Reading a nanobody's contacts with a Pseudomonadota TPP-binding domain protein

Target, thiamine pyrophosphate enzyme N-terminal TPP-binding domain-containing protein from Pseudomonadota: MSNLHYTIIEQIHNAGITHIISVPDGYLAPMIKKIENDDSLHLTHAAREEEALAIASGLAMAGKKPMVLMQNSGFLNSIGCFATLCQNYRTPFVLLIANRGNLYDKNNYDIPKIRYMDGLVRSMNLLSYSCHQYRDEDNLVRLAQNVAETAGEPTLLMLDYPPEQSAC
Starting nanobody, numbered sequentially from its first residue: QVQLQESGGGSVQAGGSLRLSCVASGSTGIVVNMDWYRQAPGKQRELVAGITNRGETVYGDFVKGRFTISRDNAKNTVYLQMDSLKPEDTAVYYCAALVLEPSGEIPLYWGHGTQVTVSS

Predicted complex (target, then binder):
Amino acid sequence: MSNLHYTIIEQIHNAGITHIISVPDGYLAPMIKKIENDDSLHLTHAAREEEALAIASGLAMAGKKPMVLMQNSGFLNSIGCFATLCQNYRTPFVLLIANRGNLYDKNNYDIPKIRYMDGLVRSMNLLSYSCHQYRDEDNLVRLAQNVAETAGEPTLLMLDYPPEQSAC
Amino acid sequence: QVQLQESGGGSVQAGGSLRLSCVASGSTGIVVNMDWYRQAPGKQRELVAGITNRGETVYGDFVKGRFTISRDNAKNTVYLQMDSLKPEDTAVYYCAALVLEPSGEIPLYWGHGTQVTVSS
């Protein structure tokens, strides 16, 4: 089992994150349910990825530490908004992306959505946190938040499912 | 290209102290995080302590308040003060640095390691 998937609530708290904005996604549903059950977290459901990015950007400008949950296809659809609201206005937050291509079996990393994300990350110089060098106790969300605050833009934290050796 | 140089390792009797240092040089980016890992023979590498460029720290469970990590951002240097050392702390200690490059890449660099030996 991916340790990040089971430790996400602890990692959210360790990062100082208090606001979660989710776009509905069946892949993230168990994680969203855990967030719903934590009374100390403010969960907002956005209908569209652009709205989630706008809400998170506003919270970051107000000095809060938001985290956005969405699927990689949703991120691909919101690139223009990301460039404008997040990169241009320099709003730091963690963007947790369900990196979907095939949920559970063979050679799922070869699916085109995953390959498009890899290419996009490189071509747009997106801050992508792929760090299976760190153990779960390294607080991957906390490190992604610190990268975002240092760079002045969101850090993409990619969640692969099922986990390979790198549970990031 | 970033190079990490560890120093301060050595031999000490149980109950003693050592202070490890690691200097990150050659950076074209921002050293966002500096960590200490250790690896004993036949064991997996494990996190000892980490510190961000903002001063936030984490410690491995086995530390139990015996070690303190600190950082001098101006010198890109991280320190690990190790007190109340035990024979089970014997390992090679590695420095690691997470760097935010101007390209947007976030590579992790490793040092060569320094031996810490704690005798009974």
Everything said here about binding, structures and rankings alike, comes from computation and not from any laboratory measurement.

The first round makes two replacements in the starting nanobody, N33R/R54S. Asn33, in CDR1, rests against the target's Leu143, and Arg54, in CDR2, forms a salt bridge with the target's Glu149. What happens when the positive charge leaves position 54 and another appears at 33?

Prediction: the pair ranks far worse, and the starting design remains the parent. The model settles on no reliable pose, so there are no new contacts to read. Neutral Ser54 cannot pair with Glu149, which may contribute, but the two replacements are not separated.

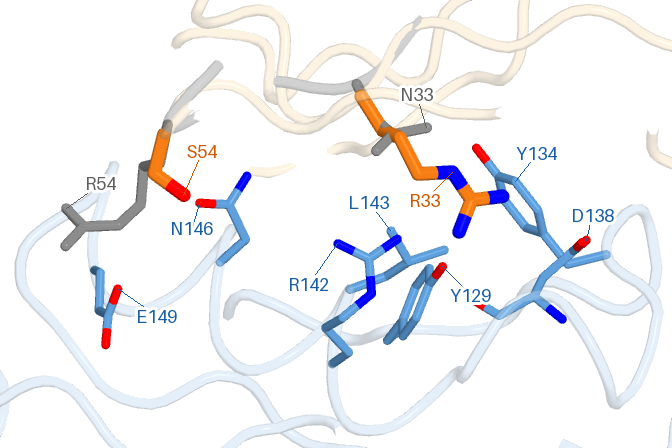
N33R/R54S laid onto the earlier design's pose, with old side chains gray, new ones orange and target residues including Tyr134, Arg142, Leu143, Asn146 and Glu149 blue. Each close-up shows one of several predicted models, with close polar atoms joined by dashes; the discussion ignores those that don't recur across predictions.

Val32 in CDR1 hydrogen-bonds through its backbone to the target's Asn146, while its side chain lies against Val147 and Thr150. The next round tries V32P. Can proline serve here?

Prediction: V32P is a poorer predicted binder, and the parent stays. Again the modelled pose is too uncertain to interpret. Proline alters the backbone itself, and the backbone is what reaches Asn146 here, so that bond is a likely casualty.

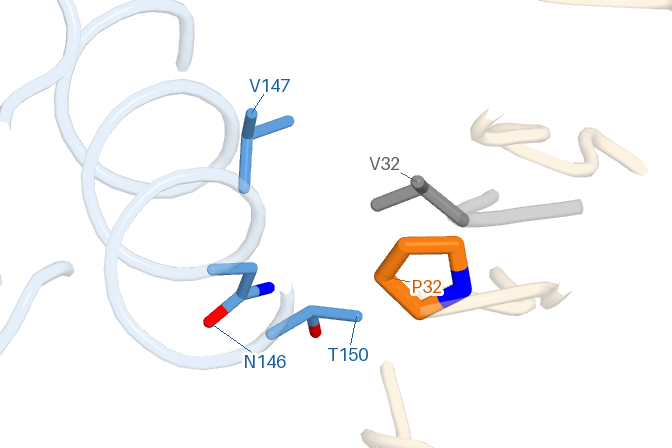
V32P, with the target's Asn146, Val147 and Thr150.

Now take V32I/D35E, two replacements in CDR1 that each lengthen a side chain and keep its character. Val32 has the contacts just described; Asp35 only grazes the target's Tyr134. Is there room for both?

Prediction: the effect is strongly negative, and the parent is unchanged. With no trustworthy pose, the contacts cannot explain why. Extra bulk is a possible cause, at either position or both.

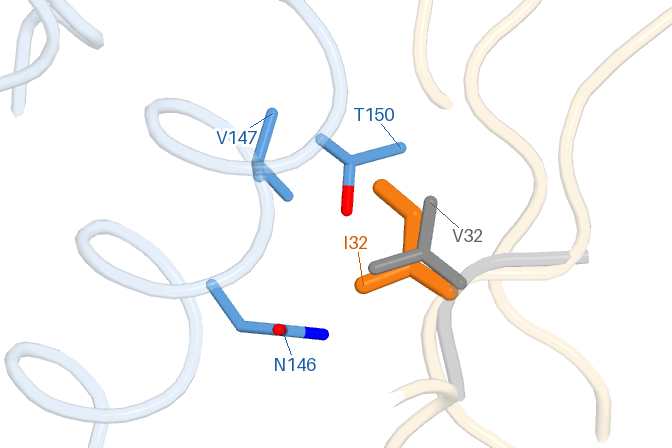
V32I laid onto the earlier design's pose, with the target's Asn146, Val147 and Thr150.

N33D/L100G joins CDR1 to CDR3. The parent's Asn33 sits against the target's Leu143, and its Leu100 against Ala151. What follows from a negative charge at 33 and no side chain at 100?

Prediction: this pair ranks far worse, so neither replacement is kept. The model offers no dependable pose. Glycine has no side chain to cover Ala151, which may matter, but the share belonging to N33D is unknown.

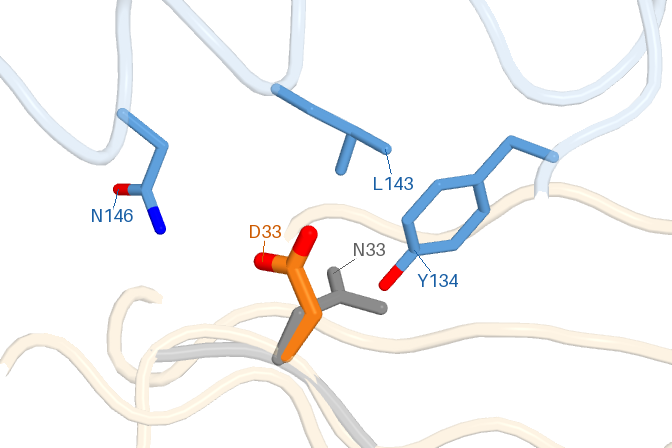
N33D laid onto the earlier design's pose, with the target's Tyr134, Leu143 and Asn146.

D35E now stands alone. Asp35, in CDR1, has only slight contact with the target's Tyr134, and glutamate keeps the negative charge on a longer side chain. Does length matter?

Prediction: D35E is expected to be harmful, though less so than V32I/D35E, and the parent stays. This hints that V32I adds harm of its own. No clear pose emerges; since the charge is unchanged, the added length is the likelier problem.

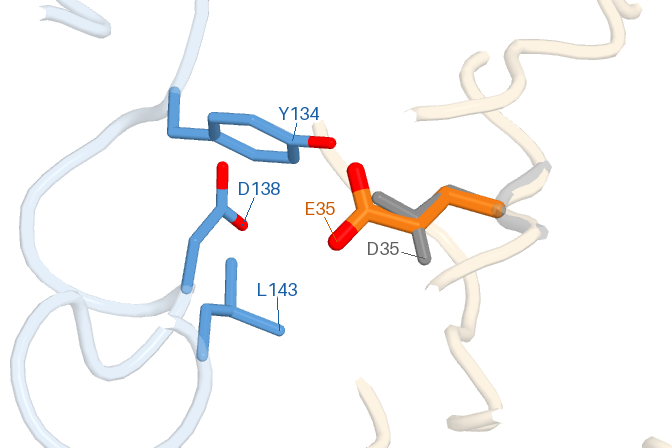
D35E laid onto the earlier design's pose, with the target's Tyr134, Asp138 and Leu143.

In CDR3, L100V/S103N trims one side chain and enlarges another. Leu100 rests on the target's Ala151, while Ser103 just brushes Asn125. Can the loop absorb both changes?

Prediction: the pair is a far poorer predicted binder, and the parent keeps its place. The pose cannot be relied on. Valine offers less nonpolar surface than leucine, a possible reason, but S103N may share the blame.

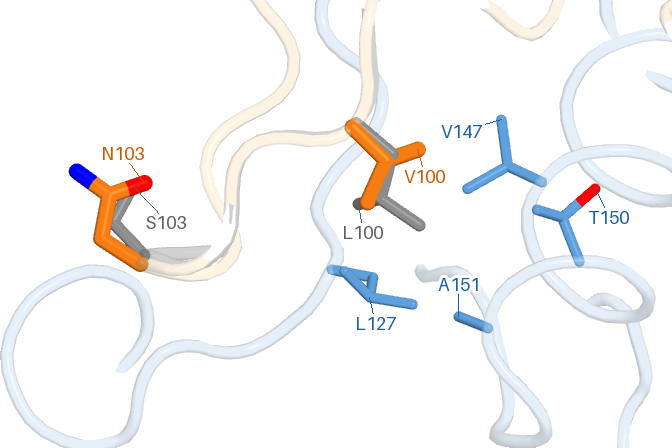
L100V/S103N laid onto the earlier design's pose, with the target's Leu127, Val147, Thr150 and Ala151.

The next round pairs E56D, in CDR2, with E105Y, in CDR3. Glu56 forms a salt bridge with the target's Arg142; Glu105 has no lasting contact with the target. What does a shorter acid at 56, with an aromatic ring at 105, do?

Prediction: the pair ranks better, and E56D/E105Y enters the new parent. Yet Asp56 now lies near the like-charged Glu149, and Tyr105 still touches nothing steadily. Elsewhere, the binder's Tyr37 gains a hydrogen bond to Asn139 and Ile106 reaches Tyr129, while Val32 loses its backbone bond to Asn146 and Leu98 leaves Tyr134. These mixed contacts do not explain the gain, nor show which replacement earns it.

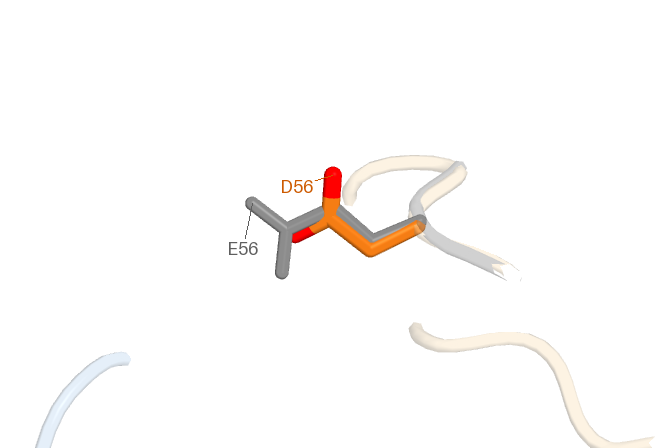
E56D, with the old binder laid onto the new pose and no target residue close enough to be drawn.

In this parent, CDR1's Asp35 forms a salt bridge with the target's Arg142. The question is D35T: can a neutral, polar side chain take over?

Prediction: the effect is negative, and the parent stays. Thr35 finds no stable partner on the target, and the whole pose differs. Threonine has no charge to offer Arg142, a plausible reason for the loss.

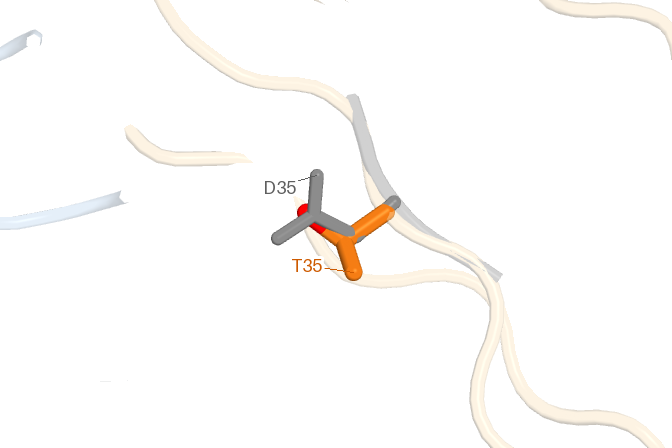
D35T, with the old binder laid onto the new pose and no target residue close enough to be drawn.

Gly104, in CDR3, makes only glancing contact with the target's Leu127. G104R puts a long, positively charged side chain there. What might it find?

Prediction: G104R ranks far better and joins the parent. Arg104 forms a salt bridge with the target's Glu153, hydrogen-bonds through its side chain to the backbone of Asn125, and lies along Asn125 and Leu127. The binder's Asn33 loses its hydrogen bond to Asn146, but the attraction between Arg104 and Glu153 probably outweighs that.

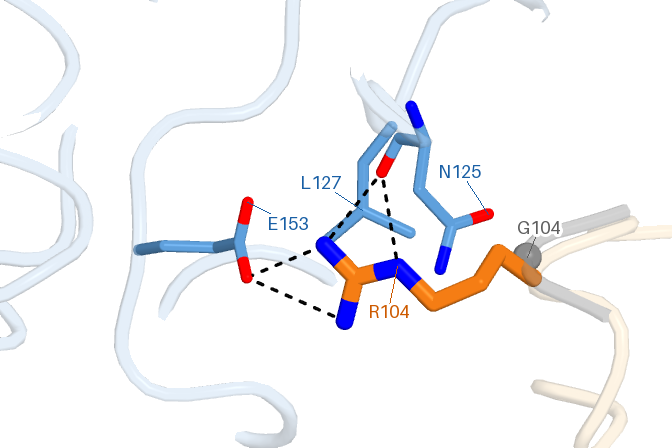
G104R, with the target's Asn125, Leu127 and Glu153.

Thr52, in CDR2, lightly touches the target's Asn146. T52N replaces it with a side chain better equipped for hydrogen bonding. Does the ranking respond?

Prediction: T52N is predicted to be harmless, ranking level with the parent, which is retained. Asn52 does hydrogen-bond to Asn146 and settles against it. The binder's Asn33 also gains hydrogen bonds to Arg142 and Asn146 and contact with Leu143. Why so many added contacts bring no gain is not evident from the model.

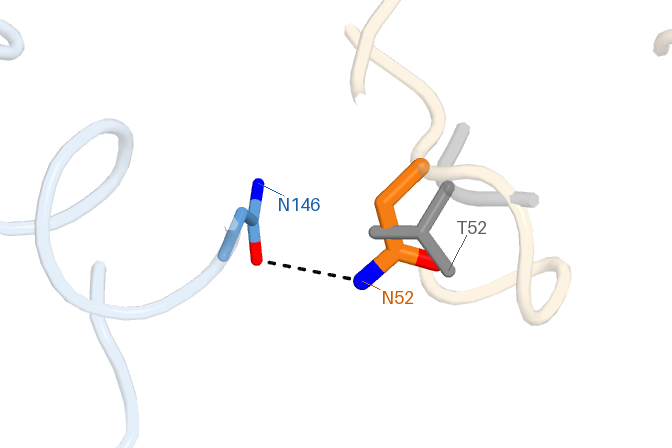
T52N, with the target's Asn146.

Leu98, in CDR3, lies against the target's Tyr129, Leu143 and Val147. How does L98W, a much larger aromatic side chain, fare in its place?

Prediction: L98W is a better predicted binder and becomes part of the parent. The pose shifts: Trp98 keeps Leu143 but exchanges the other two for Tyr134 and Glu137. Val32 recovers its backbone bond to Asn146 while losing side-chain contact with it, and Asn33 regains Leu143 and a hydrogen bond to Asn146. The broad ring may help by covering Tyr134, though the shift itself may matter as much.

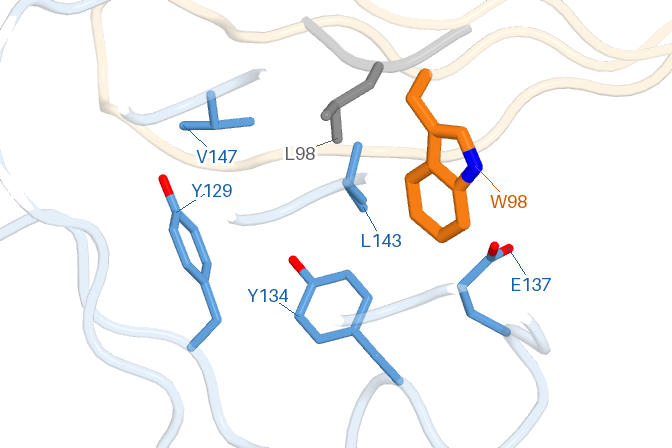
L98W, with the target's Tyr129, Tyr134, Glu137, Leu143 and Val147.

T52N returns, now in the parent carrying Trp98, where CDR2's Thr52 already sits against the target's Asn146. Does the new setting change the answer?

Prediction: there is again no real change in rank, and Thr52 stays. Asn52 adds a hydrogen bond to Asn146, and Val32 touches Asn146 and Val147. In exchange, Val32 and Gly50 lose backbone bonds to Asn146 and Arg142, and Asn33 leaves Leu143. The gains and losses may simply cancel.

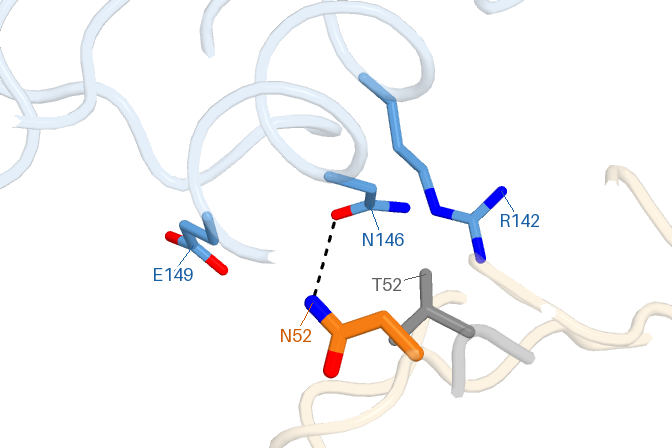
T52N in the later parent, with the target's Arg142, Asn146 and Glu149.

R54S/I106V changes CDR2 and CDR3 together. Arg54 has its salt bridge with the target's Glu149 and lies against it. Ile106 covers Tyr129, Leu143 and Val147, and its backbone bonds to Tyr134. How much do these two side chains matter?

Prediction: the pair is expected to be very harmful, and the parent is kept. Ser54 scarcely meets Glu149. Val106 holds Tyr129, Val147 and the backbone bond but loses Leu143. The lost charge pairing is a likely cause, with the smaller nonpolar side chain a possible second; the round cannot divide them.

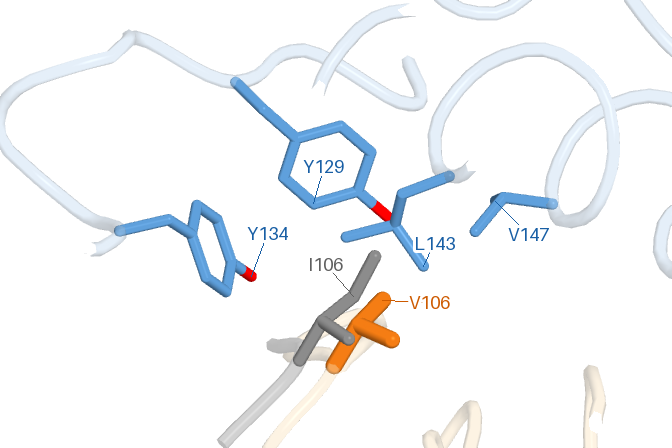
I106V, with the target's Tyr129, Tyr134, Leu143 and Val147.

Asn53, in CDR2, hydrogen-bonds to the target's Asn146 and Thr150. N53S keeps a polar group on a shorter side chain. Is that enough?

Prediction: N53S ranks worse, so Asn53 remains in the parent. Ser53 has no steady contact with the target. The changes around Val32, Asn33 and Gly50 match those seen with the neutral T52N, so the loss probably comes from the missing hydrogen bonds, beyond serine's shorter reach.

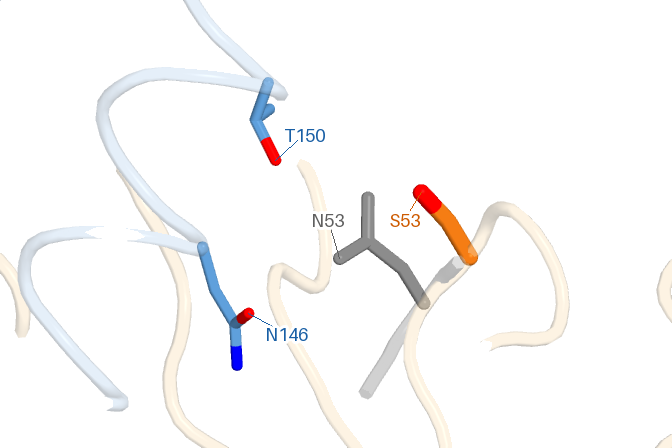
N53S, with the target's Asn146 and Thr150.

Val58, in CDR2, rests on the target's Asn14 and Arg142. V58D brings in a negative charge close to that arginine. Does opposite charge improve the site?

Prediction: V58D is a poorer predicted binder, and the parent stays. Asp58 hydrogen-bonds to Asn139 instead of engaging Arg142. Gly50 loses its backbone bond to Arg142, and Asp56 its salt bridge with Lys65. One new hydrogen bond seems not to repay the nonpolar contact given up.

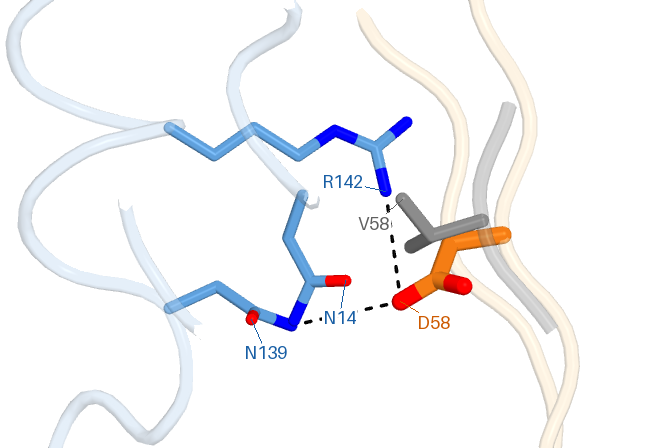
V58D, with the target's Asn14, Asn139 and Arg142.

V58I/W98A enlarges a nonpolar side chain in CDR2 and cuts one back in CDR3. Val58 lies on the target's Asn14 and Arg142; Trp98 lies on Tyr134, Glu137 and Leu143. What is the net result?

Prediction: the effect is positive, and both replacements enter the parent. Ile58 keeps Val58's contacts, while Ala98 retains only Leu143. The binder's Ile106 and Leu108 now meet Tyr134, and Arg45 pairs with Asp138. Against this, Val32 leaves Thr150, and Gly50 and Asp56 lose backbone bonds to Arg142. Smaller Ala98 may free Tyr134 for its neighbors, but V58I could also contribute.

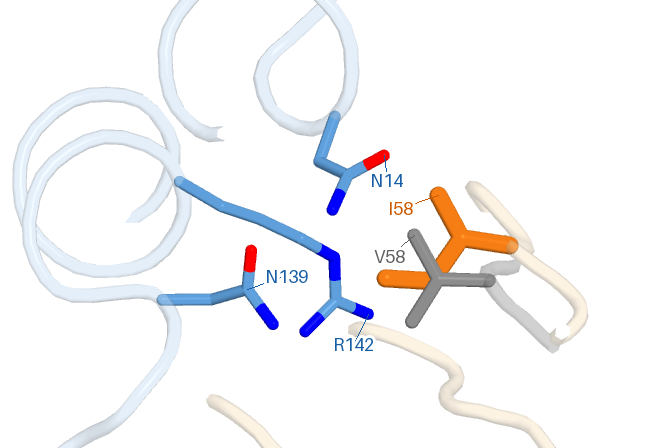
V58I, with the target's Asn14, Asn139 and Arg142.

N33V/G50I puts nonpolar side chains in CDR1 and CDR2. Asn33 touches the target's Leu143 and hydrogen-bonds to Asn146; Gly50 barely meets Arg142. Does more nonpolar surface pay here?

Prediction: the pair ranks far worse, and the parent stands. The binder adopts a different pose, with Val33 against the target's Ala54 and Ile50 against Ile55 and Leu59. Valine's side chain cannot replace asparagine's hydrogen bond, one possible reason the original site is lost, but the added bulk at 50 is another.

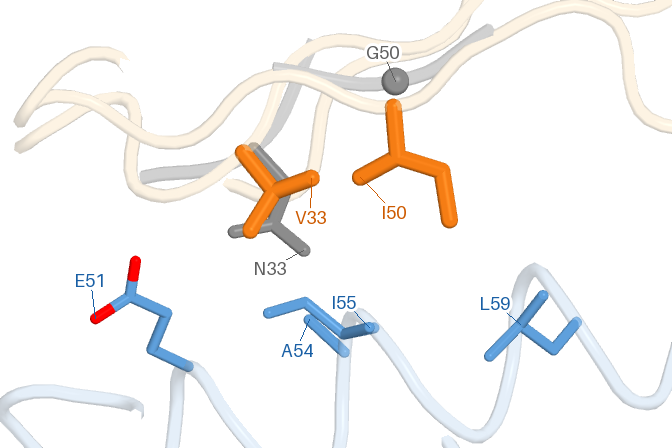
N33V/G50I, with the old binder laid onto the new pose and the target's Glu51, Ala54, Ile55 and Leu59.

The overall best is therefore the parent left by V58I/W98A. Relative to the start it carries E56D, V58I, L98A, G104R and E105Y. It is predicted to be a far better binder, with a confidently modelled interface.

Best design: QVQLQESGGGSVQAGGSLRLSCVASGSTGIVVNMDWYRQAPGKQRELVAGITNRGDTIYGDFVKGRFTISRDNAKNTVYLQMDSLKPEDTAVYYCAAAVLEPSRYIPLYWGHGTQVTVSS

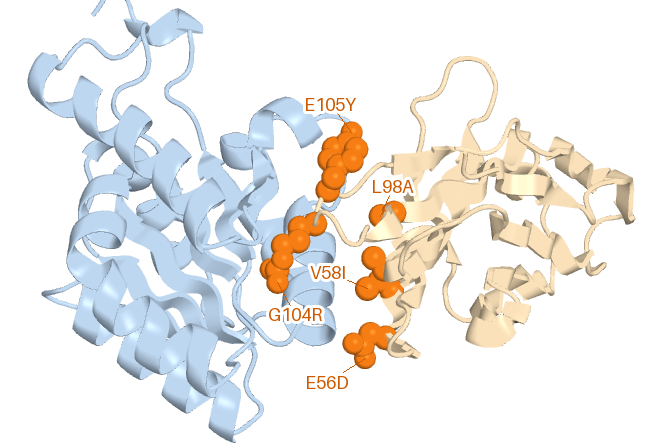
The whole final complex, target pale blue and binder pale orange, with the side chains that differ from the start shown as orange spheres.

What does this target want from a binder? The clearest single lesson is at 104, where the predictions favor a long, positive side chain that can reach Glu153 and Asn125. In CDR1, they favor a short acid at 35, near Arg142: both longer glutamate and neutral threonine do worse. Position 32 should keep a backbone free to bond Asn146, so proline is best avoided; isoleucine looks doubtful. Asn33 is worth keeping, though arginine, aspartate and valine are tested there only in pairs.

In CDR2, Asn53 suits Asn146 and Thr150, and serine is a poor substitute. Position 52 accepts threonine or asparagine equally. Position 58 favors a nonpolar side chain over aspartate, with isoleucine supported only alongside W98A. Arg54 matches Glu149, and both pairs that remove it do badly, but its own share is unproven. Asp56 can pair with Lys65 yet sits near Glu149, so its value is unsettled.

In CDR3, nonpolar side chains at 100, 106 and 108 cover Val147, Leu143 and Tyr134; trimming 100 or 106 appears only in poorly ranked pairs. Position 98 is adaptable: tryptophan helps in one setting, alanine with V58I in the next. The predictions favor keeping the charge pairs and the Asn146 hydrogen bonds, and avoiding bulk or lost polarity near them.